# Fitting a minibinder to a MafI family immunity protein

A phenylalanine on a loop marks this site on the target, a MafI family immunity protein from Enterobacterales. Neighbouring helices add aromatic, aliphatic and acidic side chains, and a 63-residue minibinder meets this surface mainly through its first two helices. All structures and outcomes described here are computed predictions, not experimental measurements.

Target sequence: MRSEIDYSEIREAILSLLSVYSEIIEADTYSAVMHYLQHGEYEMAFEGLLIDLINAKFEKQKINIDYYLSLGQVLGLDKNTVFNPNFWNDFVNYLYK

Starting binder: MKTYDELTREEFKAVAKAEFAVRKGLEFKEYLKQVLTKEEAKFLLKDFPVNEEIDEVIEELVK

Modelled complex:
């Protein structure tokens, strides 16, 4: 049975990334992601966070890669993005390089 | 000038793209040209100016 998008799960998954990688996340990044979450902009929160994590060369082995890839697809970021038109390619390439 | 609570979702996205350019220190003329529509640029100049450098680039997009 397929369910509708569970934004509370997506919110918790994004908060988990903030927690796991708190030592490499810049204060401005943290503030922006929290701001997007507060406004229900989960796509922007996910994309913006992952762009900054990739630039910081985060240790991807600390997370379930397939799970976060699927979250990005649920959010439609494989088709439409807000910040980076090439986000999906950069994300997949980073996760599986 | 609007506050964040007064923004539509599309306006919120336009503001976020402009703020992203500031945070990233990107070559933001090409970035903003790629991601902003003319309508979004007009909104930002009127209702949500960001900073002098970004606003100068946005002004060029409106022309």
């Amino acid at each position: 049975m397929r369910s509708e998008i569970d934004y509370s799960e997506i919110r918790e998954a994004i908060l988990s990334l903030l927690s796991v990688y708190s030592e490499i996340i810049e204060a401005d990044t943290y503030s922006a992601v929290m701001h997007y979450l507060q406004h229900g902009e989960y796509e922007m929160a996910f994309e913006g966070l992952l762009i900054d994590l990739i630039n910081a060369k985060f240790e991807k082995q600390k997370i379930n890669i397939d799970y976060y890839l699927s979250l990005g697809q649920v959010l439609g970021l494989d088709k439409n993005t807000v910040f980076n038109p090439n986000f999906w390619n950069d994300f997949v390439n980073y996760l599986y390089k | 000038m609007k506050t964040y609570d007064e923004l539509t979702r599309e306006e919120f996205k336009a503001v976020a793209k402009a703020e992203f350019a500031v945070r990233k220190g990107l070559e933001f003329k090409e970035y903003l040209k790629q991601v902003l529509t003319k309508e979004e640029a007009k909104f930002l100049l009127k209702d949500f100016p960001v900073n002098e450098e970004i606003d100068e680039v946005i002004e060029e997009l409106v022309k």

Each trial edits the best design so far and is compared with it.

## The His35 patch and the Phe83 loop

Trial 1 makes F12D/K13R in binder helix 1. Phe12 rests against target His35, Tyr36, His39, Glu41 and Met44, while Lys13 touches target Val82. For this variant, predicted affinity declines, and the edits are dropped. No reliable pose emerges, but aspartate plausibly sacrifices ring packing and repels Glu41.

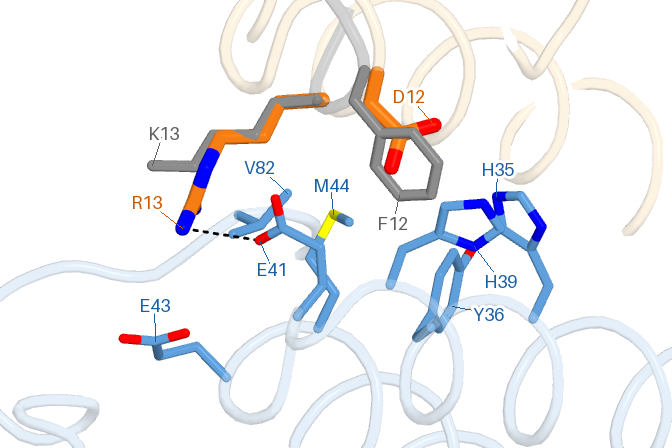
F12D/K13R near target His35, Tyr36, Glu41 and Val82, with old side chains gray, new ones orange and target residues blue. The close-ups each come from a single predicted structure, whose polar contacts are dashed; a bond that most other predictions lack is treated as absent in the text.

Trial 2 makes Y4Q/K17R/Y31M. Binder Tyr4 touches target His35, Lys17 touches target Val82, and Tyr31 lies against target Phe83, hydrogen-bonding to its backbone. Here the edits sharply lower predicted binding and are discarded. The new contacts are uncertain. Methionine cannot donate that hydrogen bond, though any of the edits could contribute.

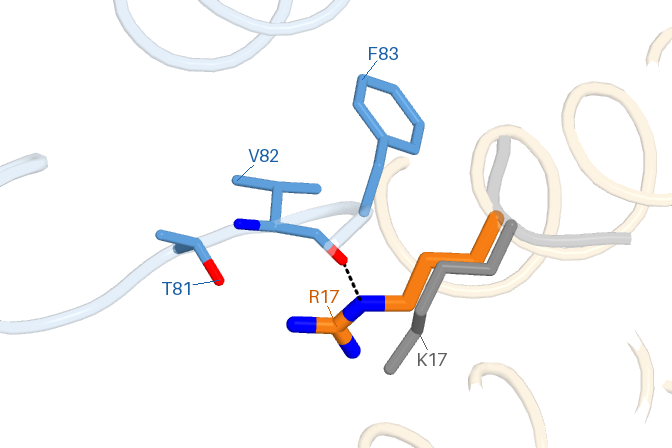
K17R beside target Thr81, Val82 and Phe83.

Trial 3, F12L/Y31W, changes the binder's ring on the target's His35 patch and its tyrosine bonded to target Phe83. The prediction marks the pair as strongly affinity-reducing, so the starting design stays. The pose is unresolved; leucine may cover the patch poorly, and tryptophan may not reproduce the hydroxyl's bond.

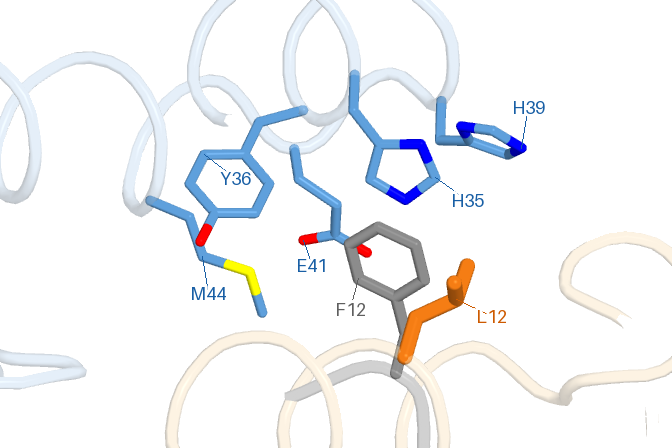
F12L among target His35, Tyr36, His39, Glu41 and Met44.

Trial 4 makes Q34W in binder helix 2, where glutamine touches target Pro85. For the Q34W variant, predicted affinity improves, and the edit is carried forward. Tryptophan keeps that contact and reaches target Asn86. Its broad indole probably suits proline, whose ring often stacks against aromatic faces.

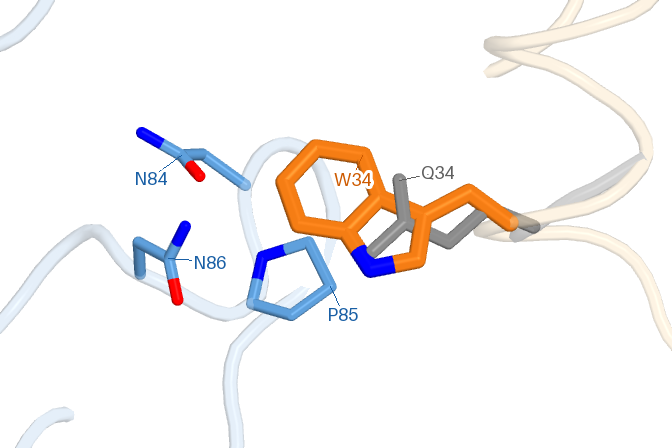
Q34W beside target Asn84, Pro85 and Asn86.

## Helix 1 along target Tyr36, Ile51 and Asp52

Trial 5 makes A16H, where the binder's alanine contacts target Tyr36 and Phe83. Here A16H lowers predicted binding, so alanine stays. The variant cannot be placed reliably, but an imidazole may crowd a space that suits a methyl group.

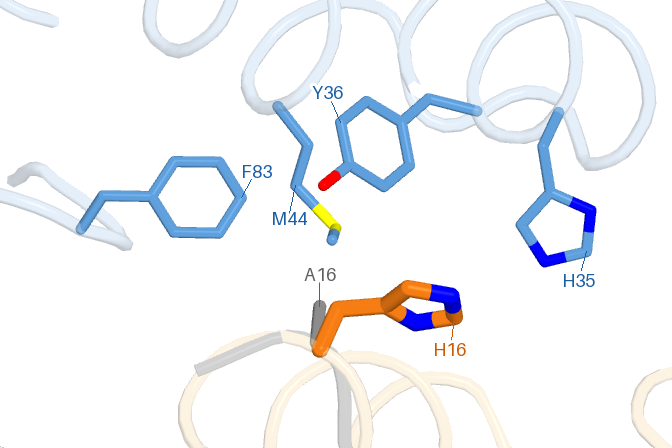
A16H among target His35, Tyr36, Met44 and Phe83.

Trial 6 makes R23L/K24S. Both binder residues form salt bridges with target Asp52 at this stage, and Arg23 also touches target Asp28. The pair is computed to be affinity-reducing and is dropped. With no dependable pose, the likeliest explanation is the loss of positive charge facing these acids.

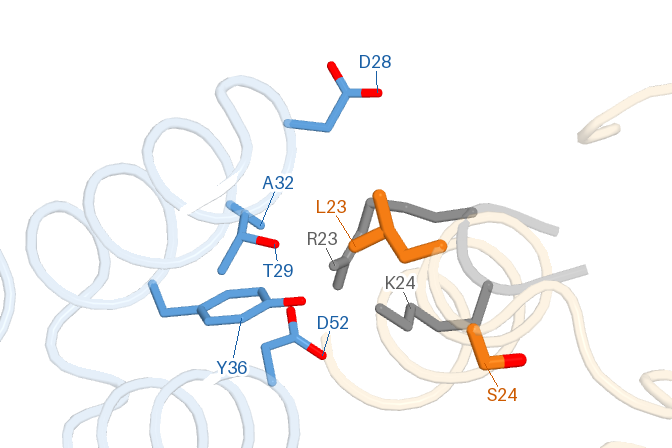
R23L/K24S near target Asp28, Tyr36 and Asp52.

Trial 7 makes F20K/K24R. Binder Phe20 lies against target Ile51 and Phe83, while Lys24 pairs with target Asp52. For this variant, predicted affinity falls steeply, and neither edit is kept. Its geometry is uncertain. Arginine preserves the charge, so lysine on a hydrophobic patch is the more natural suspect, although the edits are not tested separately.

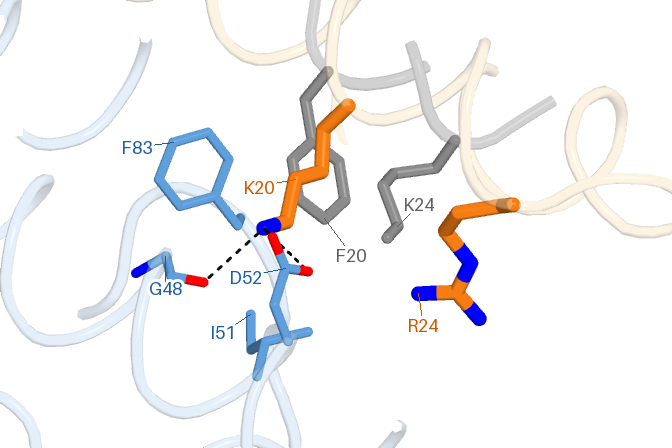
F20K/K24R near target Ile51, Asp52 and Phe83.

Trial 8, F20Y, adds a hydroxyl to that same binder ring beside target Ile51 and Phe83. Here predicted binding holds about steady, and phenylalanine stays. Tyrosine contacts Phe83 but no longer Ile51, suggesting that the contact between rings matters more.

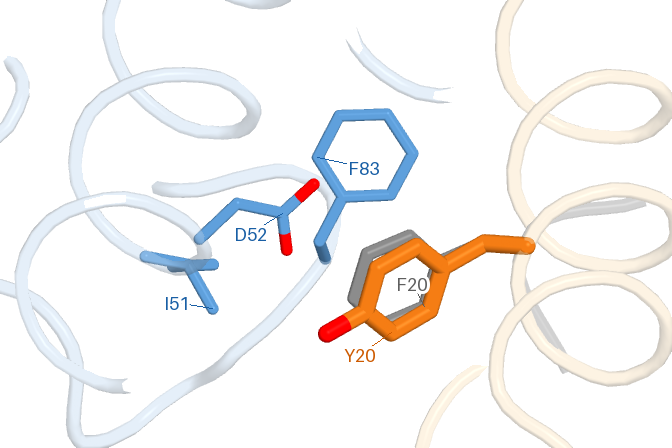
F20Y beside target Ile51, Asp52 and Phe83.

## The binder's aromatic positions and their neighbours

Trial 9 makes F12Y/E27L/V35I. Binder Phe12 covers the target's His35 patch, Glu27 sits in a loop without lasting target contact, and Val35 touches target Pro85. The prediction is strongly affinity-enhancing, and all three edits join Q34W in the best design so far.

Tyr12 keeps most of the old packing and hydrogen-bonds to both the backbone and side chain of target His35. Leu27 finds no stable partner, and Ile35 only grazes target Val82 and Phe83. Elsewhere, binder Lys13 and Ala16 gain target Met44 and Trp34 gains Val82, while Ala16 loses target Phe83 and Phe20 loses target Ile51. The hydrogen bonds are an attractive explanation, but the credit belongs to the combination.

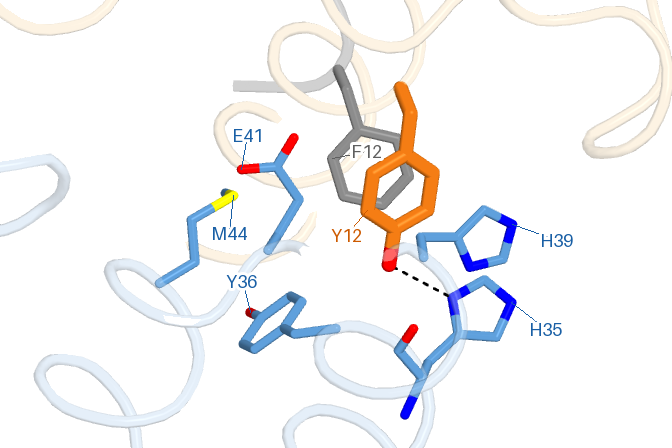
F12Y among target His35, Tyr36, His39, Glu41 and Met44.

Trial 10 makes F20V, where the binder's ring now rests on target Phe83. For the F20V variant, predicted affinity drops sharply, and the edit is discarded. No trustworthy pose results; valine is probably too short to replace the ring, however hydrophobic it is.

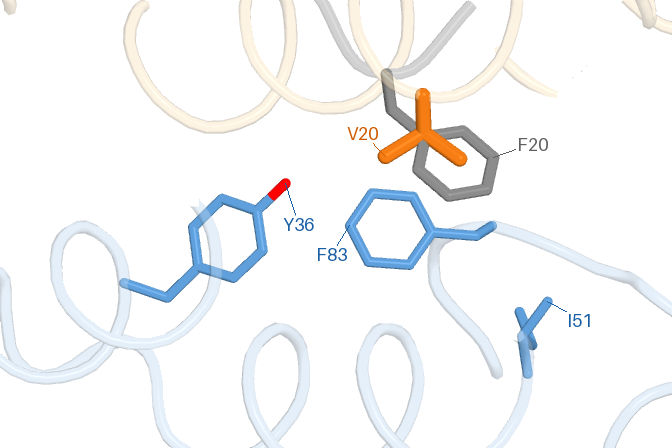
F20V near target Tyr36, Ile51 and Phe83.

Trial 11 makes Y12L/W34F. Binder Tyr12 bonds to target His35, and Trp34 now spans target Val82, Phe83 and Pro85. Here the pair greatly lowers predicted binding and is dropped. The contacts are unresolved, but leucine lacks both ring and hydroxyl, and phenylalanine may cover less of the target loop.

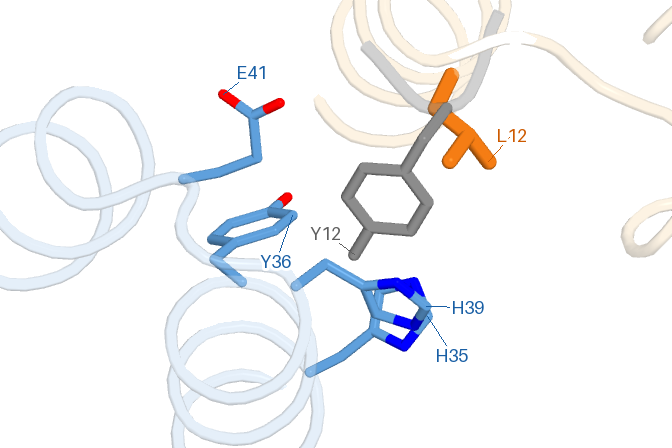
Y12L among target His35, Tyr36, His39 and Glu41.

Trial 12 makes R9T/Y12D/K17A. Binder Arg9 forms salt bridges with target Glu41 and Glu43, Tyr12 occupies the His35 patch, and Lys17 touches target Val82. The set is computed to be strongly affinity-reducing and is left behind. Although the pose is uncertain, removing positive charges and adding a negative one probably suits this acidic surface poorly.

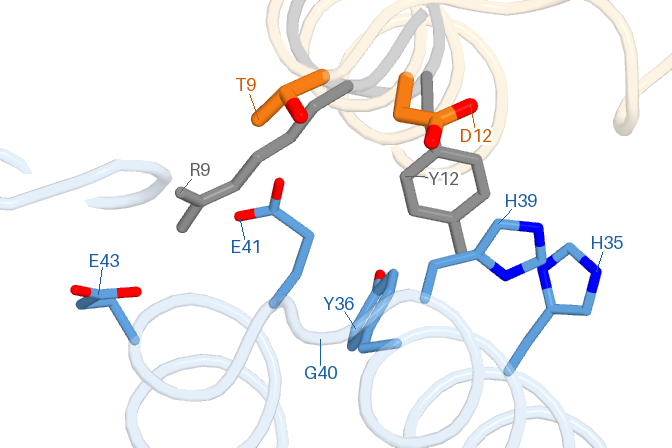
R9T/Y12D laid onto the earlier design's pose, near target His35, Glu41 and Glu43.

Trial 13 makes F20Y/A41K. Binder Phe20 touches target Phe83, while binder Ala41, in helix 3, has no persistent target contact. For this variant, predicted affinity improves, and both edits are carried forward. Tyr20 keeps the Phe83 contact, binder Ile35 settles against that same ring, and Lys41 has no regular partner on the target. These contacts do not clearly explain the gain. F20Y alone is about neutral in trial 8, but the background differs, so neither edit can take sole credit.

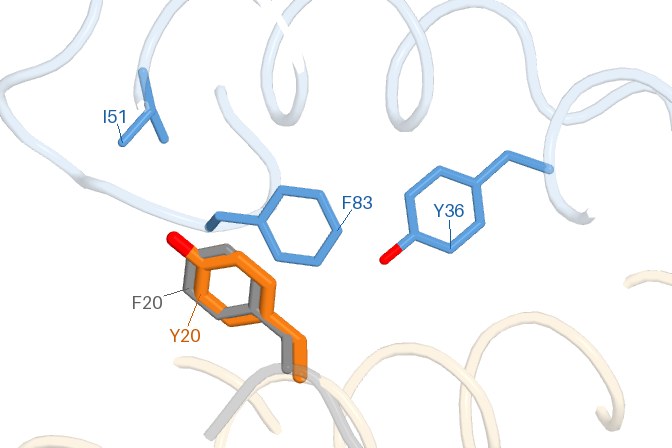
F20Y near target Tyr36, Ile51 and Phe83.

## The contact face of helix 1

Trial 14 makes Y4L/A16Y. Binder Tyr4 touches target His35, and Ala16 sits against target Tyr36 and Met44. Here the edits sharply lower predicted binding and are discarded. Leu4 loses steady contact, while Tyr16 meets His35 and Tyr36 but not Met44. As with histidine, bulk at binder position 16 may disturb the fit, though losing Tyr4 could also matter.

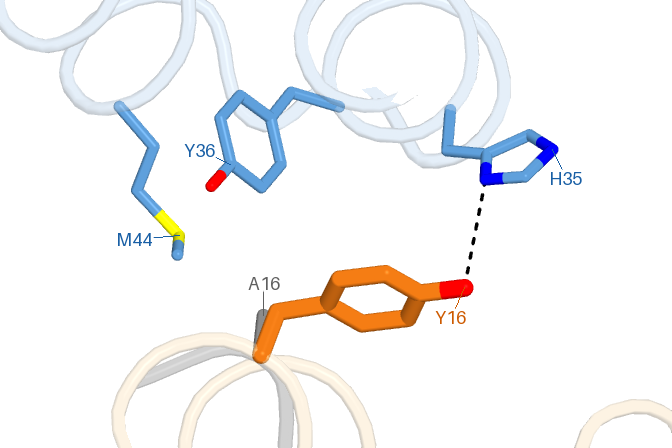
A16Y beside target His35, Tyr36 and Met44.

Trial 15 makes Y20E/R23K, changing the binder residues that touch target Phe83 and Asp28, respectively. The prediction is strongly affinity-reducing, and neither edit is kept. No reliable placement emerges. Lysine conserves the charge, whereas glutamate removes ring packing and may be repelled by target Asp52.

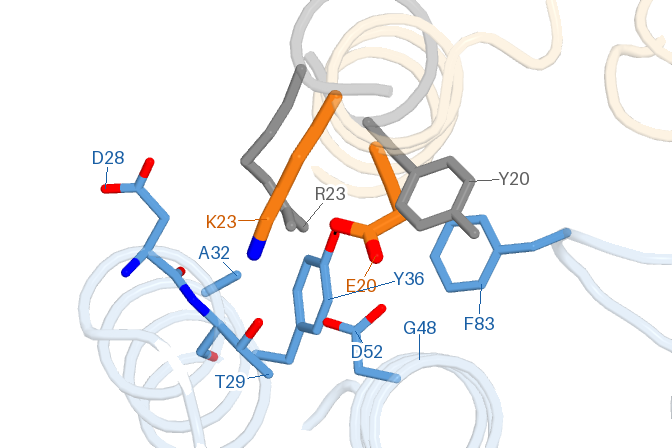
Y20E/R23K near target Asp28, Tyr36, Asp52 and Phe83.

Trial 16 makes K13P/A16P. Binder Lys13 contacts target Glu41, Met44 and Val82, and Ala16 contacts target Tyr36 and Met44. For this variant, predicted affinity falls steeply, and the edits are dropped. The pose is undetermined, but proline lacks the backbone hydrogen needed for helical bonding and probably distorts helix 1.

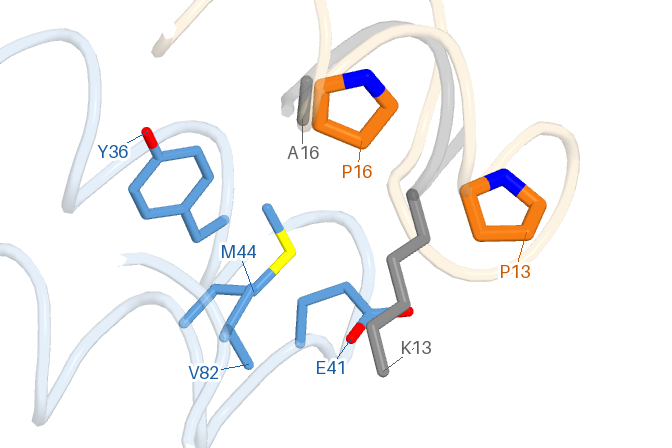
K13P/A16P laid onto the earlier design's pose, near target Tyr36, Glu41, Met44 and Val82.

## The whole interface

The best design overall comes from trial 13 and carries F12Y/F20Y/E27L/Q34W/V35I/A41K. Its interface is modelled with confidence, and its predicted binding is far better than that of the starting design.

Final binder: MKTYDELTREEYKAVAKAEYAVRKGLLFKEYLKWILTKEEKKFLLKDFPVNEEIDEVIEELVK

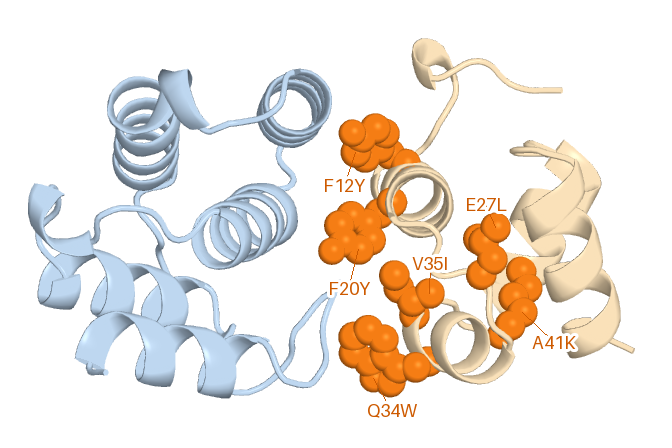
The final complex, with the target pale blue, the binder pale orange and side chains that differ from the start as orange spheres.

The predictions favor aromatic side chains at three binder positions: tyrosine at 12, packing against and hydrogen-bonding to target His35; phenylalanine or tyrosine at 20, against target Phe83; and tryptophan at 34, along the target loop from Val82 to Pro85. Binder Tyr31 adds a hydrogen bond to that loop's backbone, and Ile35 adds packing.

Around these, they favor a small residue at binder position 16 and positive charges at 9, 23 and 24, facing target Glu41, Glu43, Asp28 and Asp52. Although much of the evidence comes from combined edits, they argue against aliphatic or charged replacements at 12 and 20, bulk at 16, removal of the salt bridges, and proline within helix 1.